Editing an antibody against a DUF7264 domain-containing protein

The target is a DUF7264 domain-containing protein from Actinomycetes: MLGWRAIHEDINLGQGDFIASRINPGGALPPGASAEIIWDTTPAPTTWTGAIDGDTVSWREEKEDVADIPHGTPFTAWLHYPNAETETDDDYEWIIGRGVRDPRP

The starting antibody Fv, with its heavy chain (HC) and light chain (LC) each numbered sequentially: VH: EVQLVESGGGLVQPKGSLKLSCAASGFTFSEHDMNWVRQAPGKGLEWVARILSESRDYATYYADSVKDRFTISRDDSQSMLYLQMNNLKTEDTAMYYCVRVGNLYVRGIRVSVFDYWGQGTLVTVSA VL: DIQMTQSTSSLSASLGDRVTISCRASQDVRNWLNWYQQKPDGTVKVLIYYASYLYSGVPSRFSGSGSGTDYSLTISNLEQEDIATYFCQQVYQYPLTFGGGTKLEIK

In silico complex, binder last:
């Protein structure tokens, strides 16, 4: 099978802040790389930018921003690798899924 | 060919009700978000309401000026968009347009584009 | 709500001219902005989406530019069929507000 294959995984949306990290199994991300979670919200998408430290990408979003994401909203977590030969990034779908919010009593 | 045909406009008294319809053809209706946009005589365009596609659970959004008085709905099996208008006011007098949101992407990101508009149906609210 | 202002309500120009129509948002709309043409018979068509992308089938004499709060629609080599009213619209936040429109006439 040719081509990049994303990890299929949901994001748990709670009532508090979103604090998460994910290790890139491919190792350290090169200088100039970026990572983001893009939510398929309307009328425009919502972007959560990841902080990169070596092979680890971290997110921290305030609870007010987390609350703006409806249950069931699709997302893609992107990795963007700089490509000096094309002067554009190589873009990889790292994780795809939906935001899930558990019902509350 | 994409077609959107509105109907149900007419003359109505204040505090009255009216239901607008829009018959869609030439595309897969259930895959598109739909909107109502209005234009008062001699005035500009005003967004009224939006209903999302089936994949987004038909979520609805309204302009503040019509919230709690208007209800947008759709019937995907008949490719129909509706606007139920209650407690009408003279300021609701306008041409009402049925509008499709195109499924367009820029660098993999969906963009909201009102790409096809109907010809409109006139609603006149007068005492 | 995001207010969209088209400071010029009407504009007169000659065939072959280059005209620019301005649109200002009350806050940054991150290029989530479209341009529409309304002909005198009421027919509405999209011209430009995401600030600068030309919709399929629209003549290349139409172009969009800008960022942040300031956006423009440019019509090069003005033709008779370009007699219309032009609206900008932000699609960044609900409500999806339009500018007041700029009516273009050819003298």
């Amino acid at each position: 099978m040719l081509g990049w294959r994303a990890i299929h995984e949901d994001i748990n949306l709670g009532q508090g802040d979103f604090i998460a990290s994910r290790i890139n199994p491919g190792g350290a991300l090169p200088p100039g790389a970026s990572a983001e979670i893009i939510w398929d919200t309307t009328p425009a998408p919502t972007t959560w930018t990841g902080a990169i430290d070596g092979d680890t990408v971290s997110w921290r979003e305030e609870k007010e921003d987390v609350a703006d994401i409806p249950h069931g909203t699709p997302f893609t977590a992107w990795l963007h690798y700089p490509n000096a030969e094309t002067e554009t990034d190589d873009d990889y779908e790292w994780i795809i899924g939906r935001g899930v919010r558990d019902p509350r009593p | 060919e994409v077609q959107l045909v509105e109907s149900g406009g007419g003359l109505v008294q204040p505090k009255g009700s009216l239901k607008l319809s829009c018959a869609a053809s030439g595309f897969t209706f259930s895959e598109h978000d739909m909107n109502w946009v209005r234009q008062a005589p001699g005035k500009g365009l005003e967004w009224v309401a939006r209903i999302l596609s089936e994949s987004r659970d038909y979520a609805t959004y309204y302009a503040d000026s019509v919230k709690d008085r208007f209800t947008i709905s759709r019937d995907d099996s008949q490719s129909m968009l509706y606007l139920q208008m209650n407690n009408l006011k003279t300021e609701d007098t306008a041409m009402y347009y049925c509008v499709r949101v195109g499924n367009l992407y820029v660098r993999g990101i969906r963009v909201s584009v009102f790409d096809y508009w109907g010809q409109g149906t006139l609603v006149t609210v007068s005492a | 709500d995001i207010q969209m202002t088209q400071s010029t309500s009407s504009l007169s120009a000659s065939l072959g001219d280059r005209v620019t129509i301005s649109c200002r948002a009350s806050q940054d709309v991150r290029n989530w902005l479209n341009w529409y043409q309304q002909k005198p018979d009421g027919t509405v068509k999209v011209l430009i989406y995401y600030a600068s992308y030309l919709y399929s089938g629209v003549p290349s004499r139409f172009s969009g530019s800008g960022s942040g709060t300031d956006y423009s629609l440019t019509i090069s080599n003005l033709e008779q069929e370009d007699i219309a009213t032009y609206f900008c619209q932000q699609v960044y936040q609900y409500p999806l507000t339009f500018g007041g429109g700029t009516k273009l006439e050819i003298k």

All structures and binding outcomes here are computed predictions rather than measurements.

What happens when the starting design, our first baseline, receives HC R110I + LC Q93F?

Result: The pair is predicted to be tolerated, with no clear change, and is not kept. HC Arg110 only grazes target Asp40 and Pro45 in this design, so isoleucine probably has little to lose. LC Phe93 brushes target Pro43 as glutamine did, while HC Tyr61 comes to rest against target Thr42.

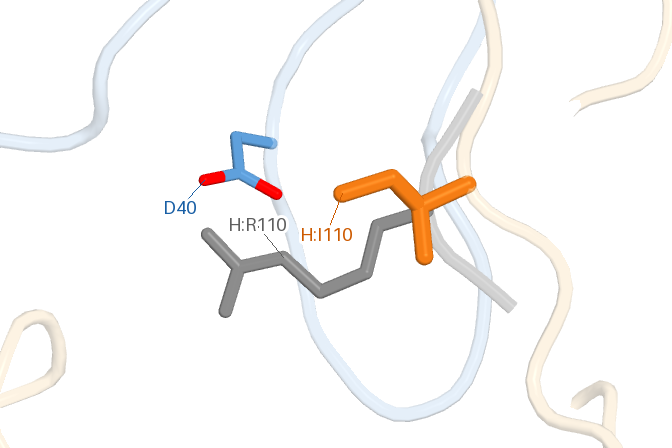
HC R110I near target Asp40, with the old side chain gray, the new one orange and the target blue. Only one of the repeated predictions is pictured each time, with dashes for its possible hydrogen bonds; a bond that most other predictions lack is treated as absent in the text.

How does the baseline respond to HC R56K + HC N103D?

Result: The predicted effect is positive, and both edits are kept. HC Lys56 preserves the positive charge and the salt bridge to target Asp40. It gives up arginine's packing against target Thr42, which HC Tyr61 now contacts. HC position 103 has no lasting target contact before or after, and neither edit can be credited alone.

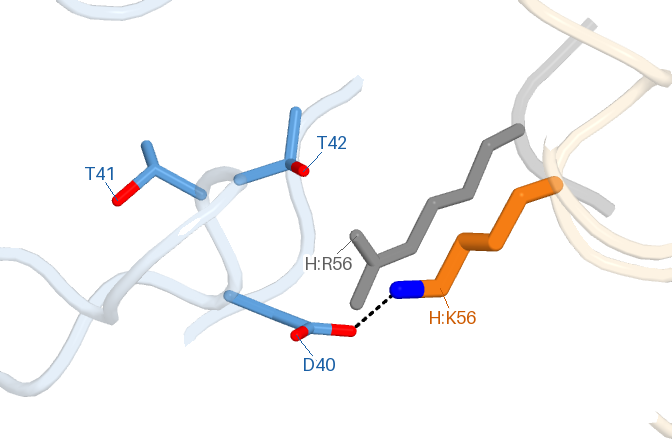
HC R56K with target Asp40, Thr41 and Thr42.

What does HC I109L + LC W32Y do?

Result: This pair is predicted to be advantageous and joins the baseline. HC Leu109 retains the hydrophobic contact with target Ile38 and Pro45, and LC Tyr32 lies against target Ala44 and Pro45 as tryptophan did. HC Arg110 gains a hydrogen bond to the backbone of target Pro43, so the new shapes may together let the loops fit more closely.

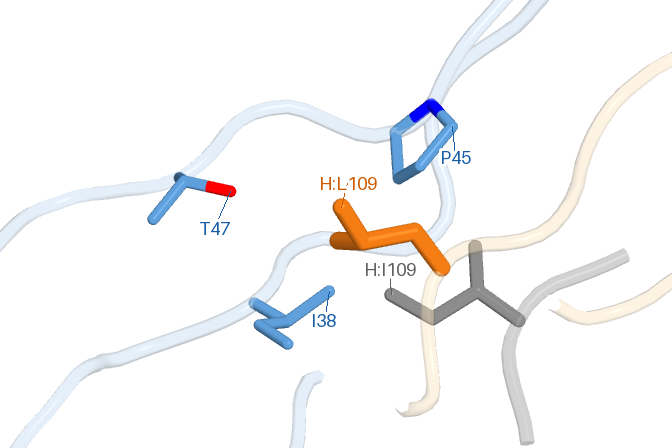
HC I109L with target Ile38, Pro45 and Thr47.

What if two tyrosines become charged, in LC Y32D + LC Y92R?

Result: The predicted effect is negative, and the baseline stays. LC Asp32 only skims target Ala44, losing the ring's packing. LC Arg92 trades faint contacts for a hydrogen bond to the backbone of target Pro45. Meanwhile, HC Arg110 loses the salt bridge it has in the baseline to target Asp40, along with hydrogen bonds to the backbone of target Thr41 and Pro43. These losses seem to outweigh the gain.

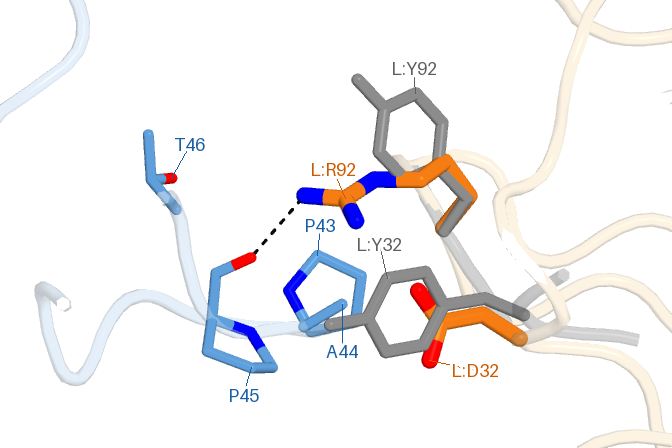
LC Y32D + LC Y92R with target Pro43, Ala44, Pro45 and Thr46.

How does LC Y53N + LC Q93K fare?

Result: The predicted effect is positive, making this design the baseline. LC position 53 makes no stable target contact with either side chain, and LC Lys93 grazes target Pro43 just as glutamine did. The contacts do not explain the gain.

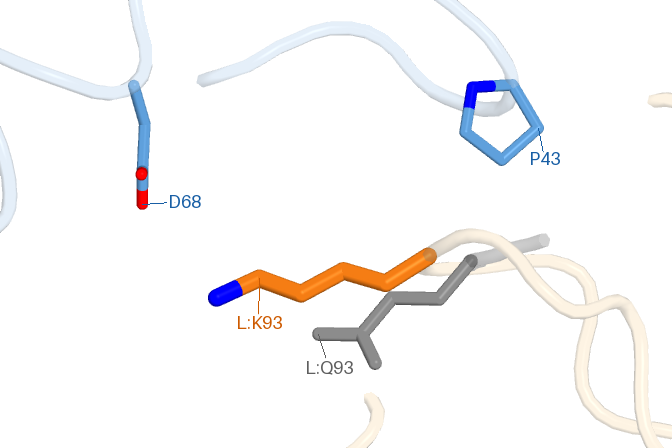
LC Q93K with target Pro43 and Asp68.

What follows from LC Y92L + LC Y94F?

Result: The edits are predicted to be damaging and are dropped. LC Leu92 keeps light contact with target Pro43 and Ala44. LC Phe94 still sits against target Thr42 and Pro43 but, lacking a hydroxyl, loses the hydrogen bond to the threonine. The HC Lys56 salt bridge and HC Tyr61 packing also disappear. The missing hydroxyl is a plausible cause, though it is not tested alone.

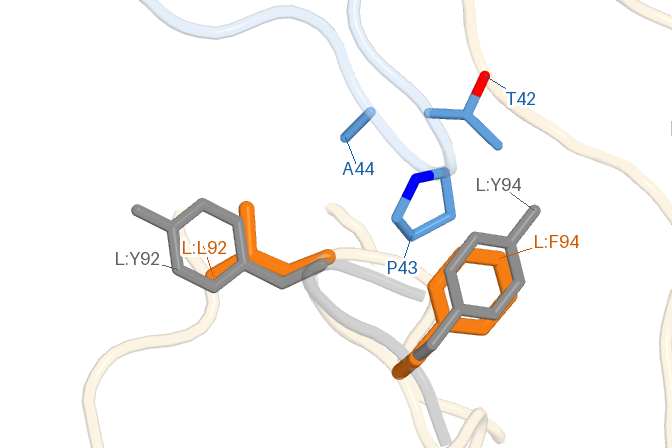
LC Y92L + LC Y94F with target Thr42, Pro43 and Ala44.

And what about HC L52Y + LC Y94H?

Result: The predicted effect is negative, so neither edit is kept. HC Tyr52 presses against target Thr42, which leucine hardly reached, and HC Lys56 packs there too. However, LC His94 holds only target Pro43, losing tyrosine's packing and hydrogen bond with target Thr42. HC Tyr61 loses its packing, and HC Ser112 its hydrogen bond to the backbone of target Pro43. The new packing apparently cannot compensate.

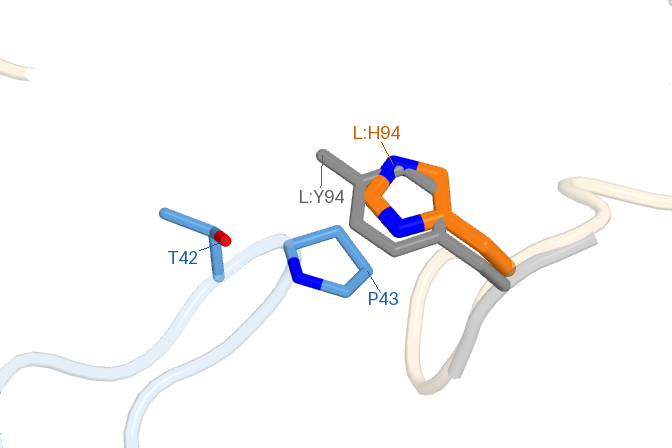
LC Y94H with target Thr42 and Pro43.

What comes of HC S112R + LC Y32L?

Result: This pair is predicted to be severely damaging and is discarded. The antibody can no longer be placed reliably on the target, so its new contacts are unknown. A bulky arginine may not fit where HC Ser112 bonded to target Pro43, and leucine may poorly replace the flat LC Tyr32 ring against target Ala44 and Pro45.

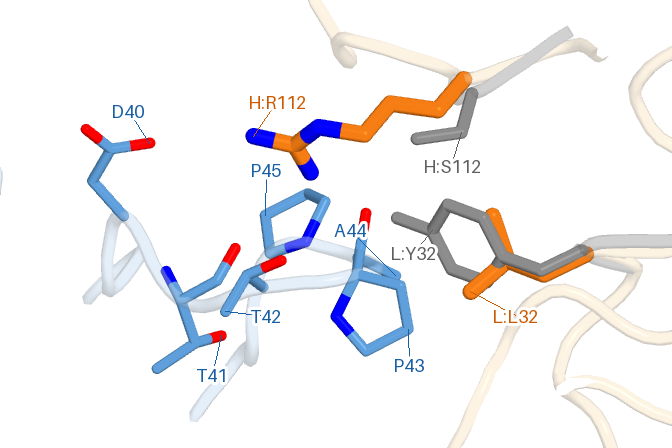
HC S112R + LC Y32L overlaid on the baseline pose, with target residues Asp40 through Pro45.

How does HC L52K + LC V91I compare with the baseline?

Result: The predicted effect is strongly negative, and the baseline stands. Before the edits, HC Leu52 only brushes target Thr42, and LC Val91 target Pro43 and Ala44. Afterward, no dependable binding arrangement emerges. Added charge or bulk could be responsible, but such faint contacts do not explain so large a loss.

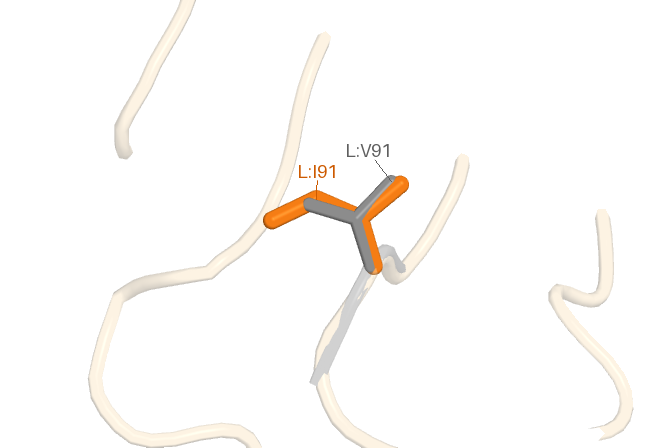
LC V91I overlaid on the baseline pose, with no target residue near enough to draw.

What is the effect of HC S112N + LC L96F?

Result: It is predicted to be damaging, and the edits are set aside. HC Asn112 keeps the hydrogen bond to the backbone of target Pro43, and LC Phe96 packs against that proline as leucine did. Both side chains are larger and might strain the fit, but the contacts show no cause.

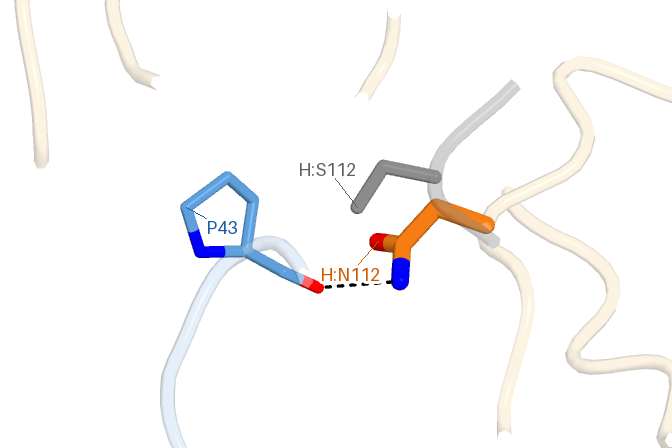
HC S112N with target Pro43.

Where does HC R110D + HC S112G lead?

Result: With a negative predicted effect, this design is dropped. HC Asp110 merely skims target Pro45, losing arginine's salt bridge and both backbone hydrogen bonds, and its charge probably repels target Asp40. HC Gly112 has no hydroxyl and loses the bond to target Pro43. The HC Lys56 salt bridge goes too.

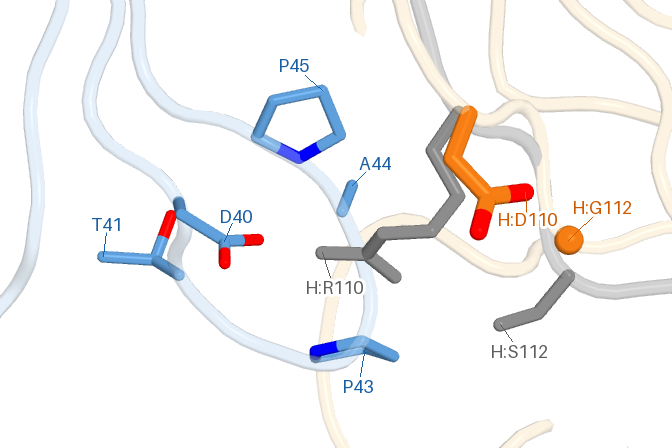
HC R110D + HC S112G with target Asp40, Thr41 and Pro43 through Pro45.

What changes with LC K93R + LC Y94N?

Result: The pair is predicted to be damaging, leaving the baseline in place. LC Arg93 gains a hydrogen bond to target Thr46. LC Asn94 keeps target Pro43 but lets go of target Thr42, and the HC Lys56 salt bridge is lost. Although polar, asparagine may be too short to stand in for tyrosine.

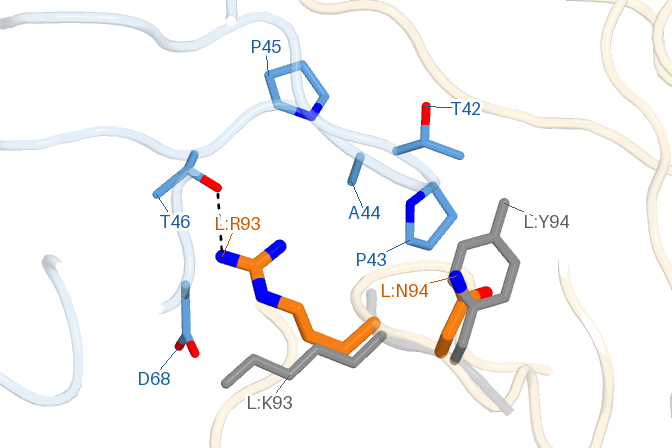
LC K93R + LC Y94N with target Thr42 through Thr46 and Asp68.

How does the design with HC R110A + LC Y94I behave?

Result: The predicted effect is strongly negative, and both edits are rejected. HC Ala110 loses arginine's polar contacts with target Asp40, Thr41 and Pro43, while LC Ile94 retains only target Pro43. New hydrogen bonds, from HC Arg50 to target Thr42 and from the HC Ser55 backbone to target Arg98, apparently cannot replace two anchors removed at once.

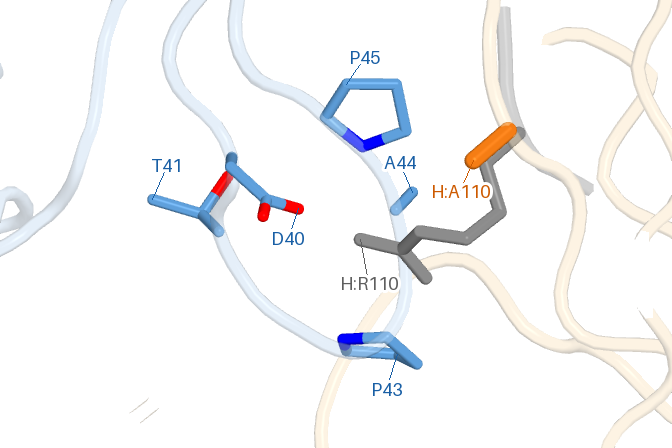
HC R110A with target Asp40, Thr41 and Pro43 through Pro45.

What if two charges become neutral, in HC K56N + HC R110L?

Result: This is predicted to be damaging and is not carried forward. HC Asn56 has no lasting target contact, and HC Leu110 only grazes target Pro45, so both salt bridges to target Asp40 vanish, as do arginine's backbone bonds. HC R110I may have been tolerated earlier because the arginine was scarcely engaged and HC Arg56 still paired with the aspartate.

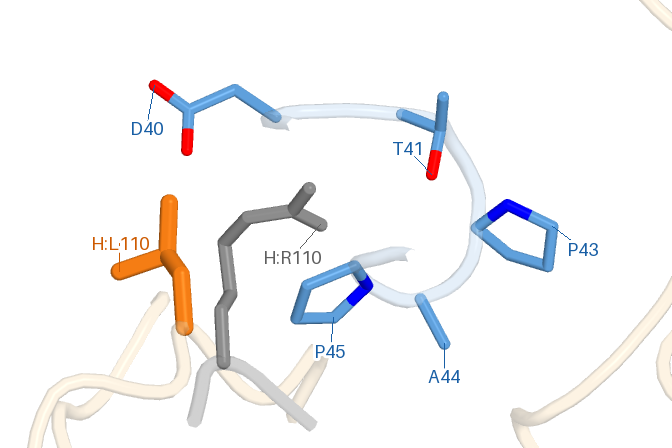
HC R110L with target Asp40, Thr41 and Pro43 through Pro45.

What does HC L52Y + LC Y92M bring?

Result: Its predicted effect is negative, and the baseline holds. LC Met92 touches target Pro43 and Ala44 as lightly as tyrosine did. HC Tyr52 and HC Lys56 again pack against target Thr42, while the HC Tyr61 packing and the hydrogen bonds from HC Ser112 and LC Tyr94 are lost. Both HC L52Y designs share this pattern, suggesting that the larger ring disturbs its neighbors.

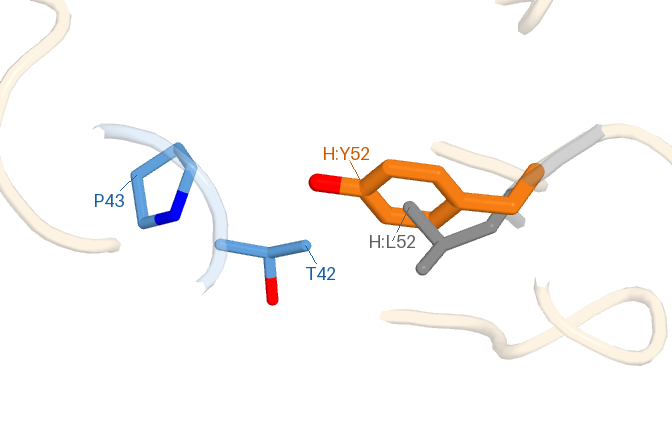
HC L52Y with target Thr42 and Pro43.

The best design carries HC R56K + HC N103D + HC I109L + LC W32Y + LC Y53N + LC Q93K. It is predicted to be far better than the start, with moderate confidence in its modelled interface.

Its sequence: VH: EVQLVESGGGLVQPKGSLKLSCAASGFTFSEHDMNWVRQAPGKGLEWVARILSESKDYATYYADSVKDRFTISRDDSQSMLYLQMNNLKTEDTAMYYCVRVGDLYVRGLRVSVFDYWGQGTLVTVSA VL: DIQMTQSTSSLSASLGDRVTISCRASQDVRNYLNWYQQKPDGTVKVLIYYASNLYSGVPSRFSGSGSGTDYSLTISNLEQEDIATYFCQQVYKYPLTFGGGTKLEIK

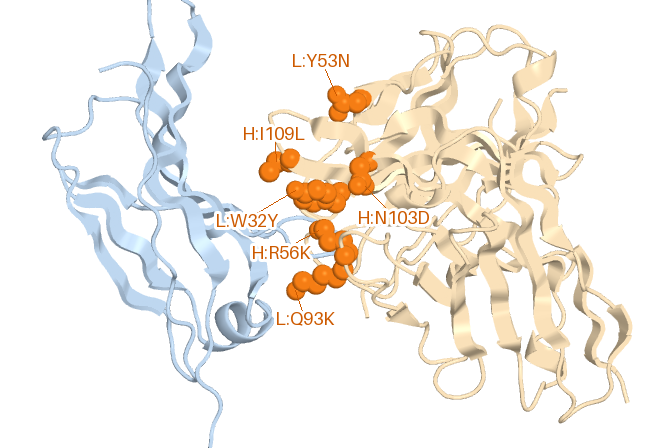
The final complex, with the target pale blue, the antibody pale orange and side chains that differ from the start as orange spheres.

The predictions favor a binder that grips the target loop from Asp40 to Pro45. Positive side chains, HC Lys56 and HC Arg110, pair with target Asp40. That arginine also hydrogen-bonds to the backbone of target Thr41 and Pro43, joined at the proline by the small, polar HC Ser112. LC Tyr94 offers target Thr42 both a ring and a hydroxyl, with HC Tyr61 packing alongside. The nonpolar surface suits leucines and a flat ring: HC Leu109 on target Ile38 and Pro45, LC Leu96 on target Pro43, and LC Tyr32 on target Ala44 and Pro45.

Because the edits come in pairs, single-position lessons remain inferences. Still, the predictions disfavor removing the positive charges around target Asp40, replacing LC Tyr94 or LC Tyr92, losing the ring at LC position 32, and adding bulk or charge at HC positions 52 and 112, or bulk at LC positions 91 and 96.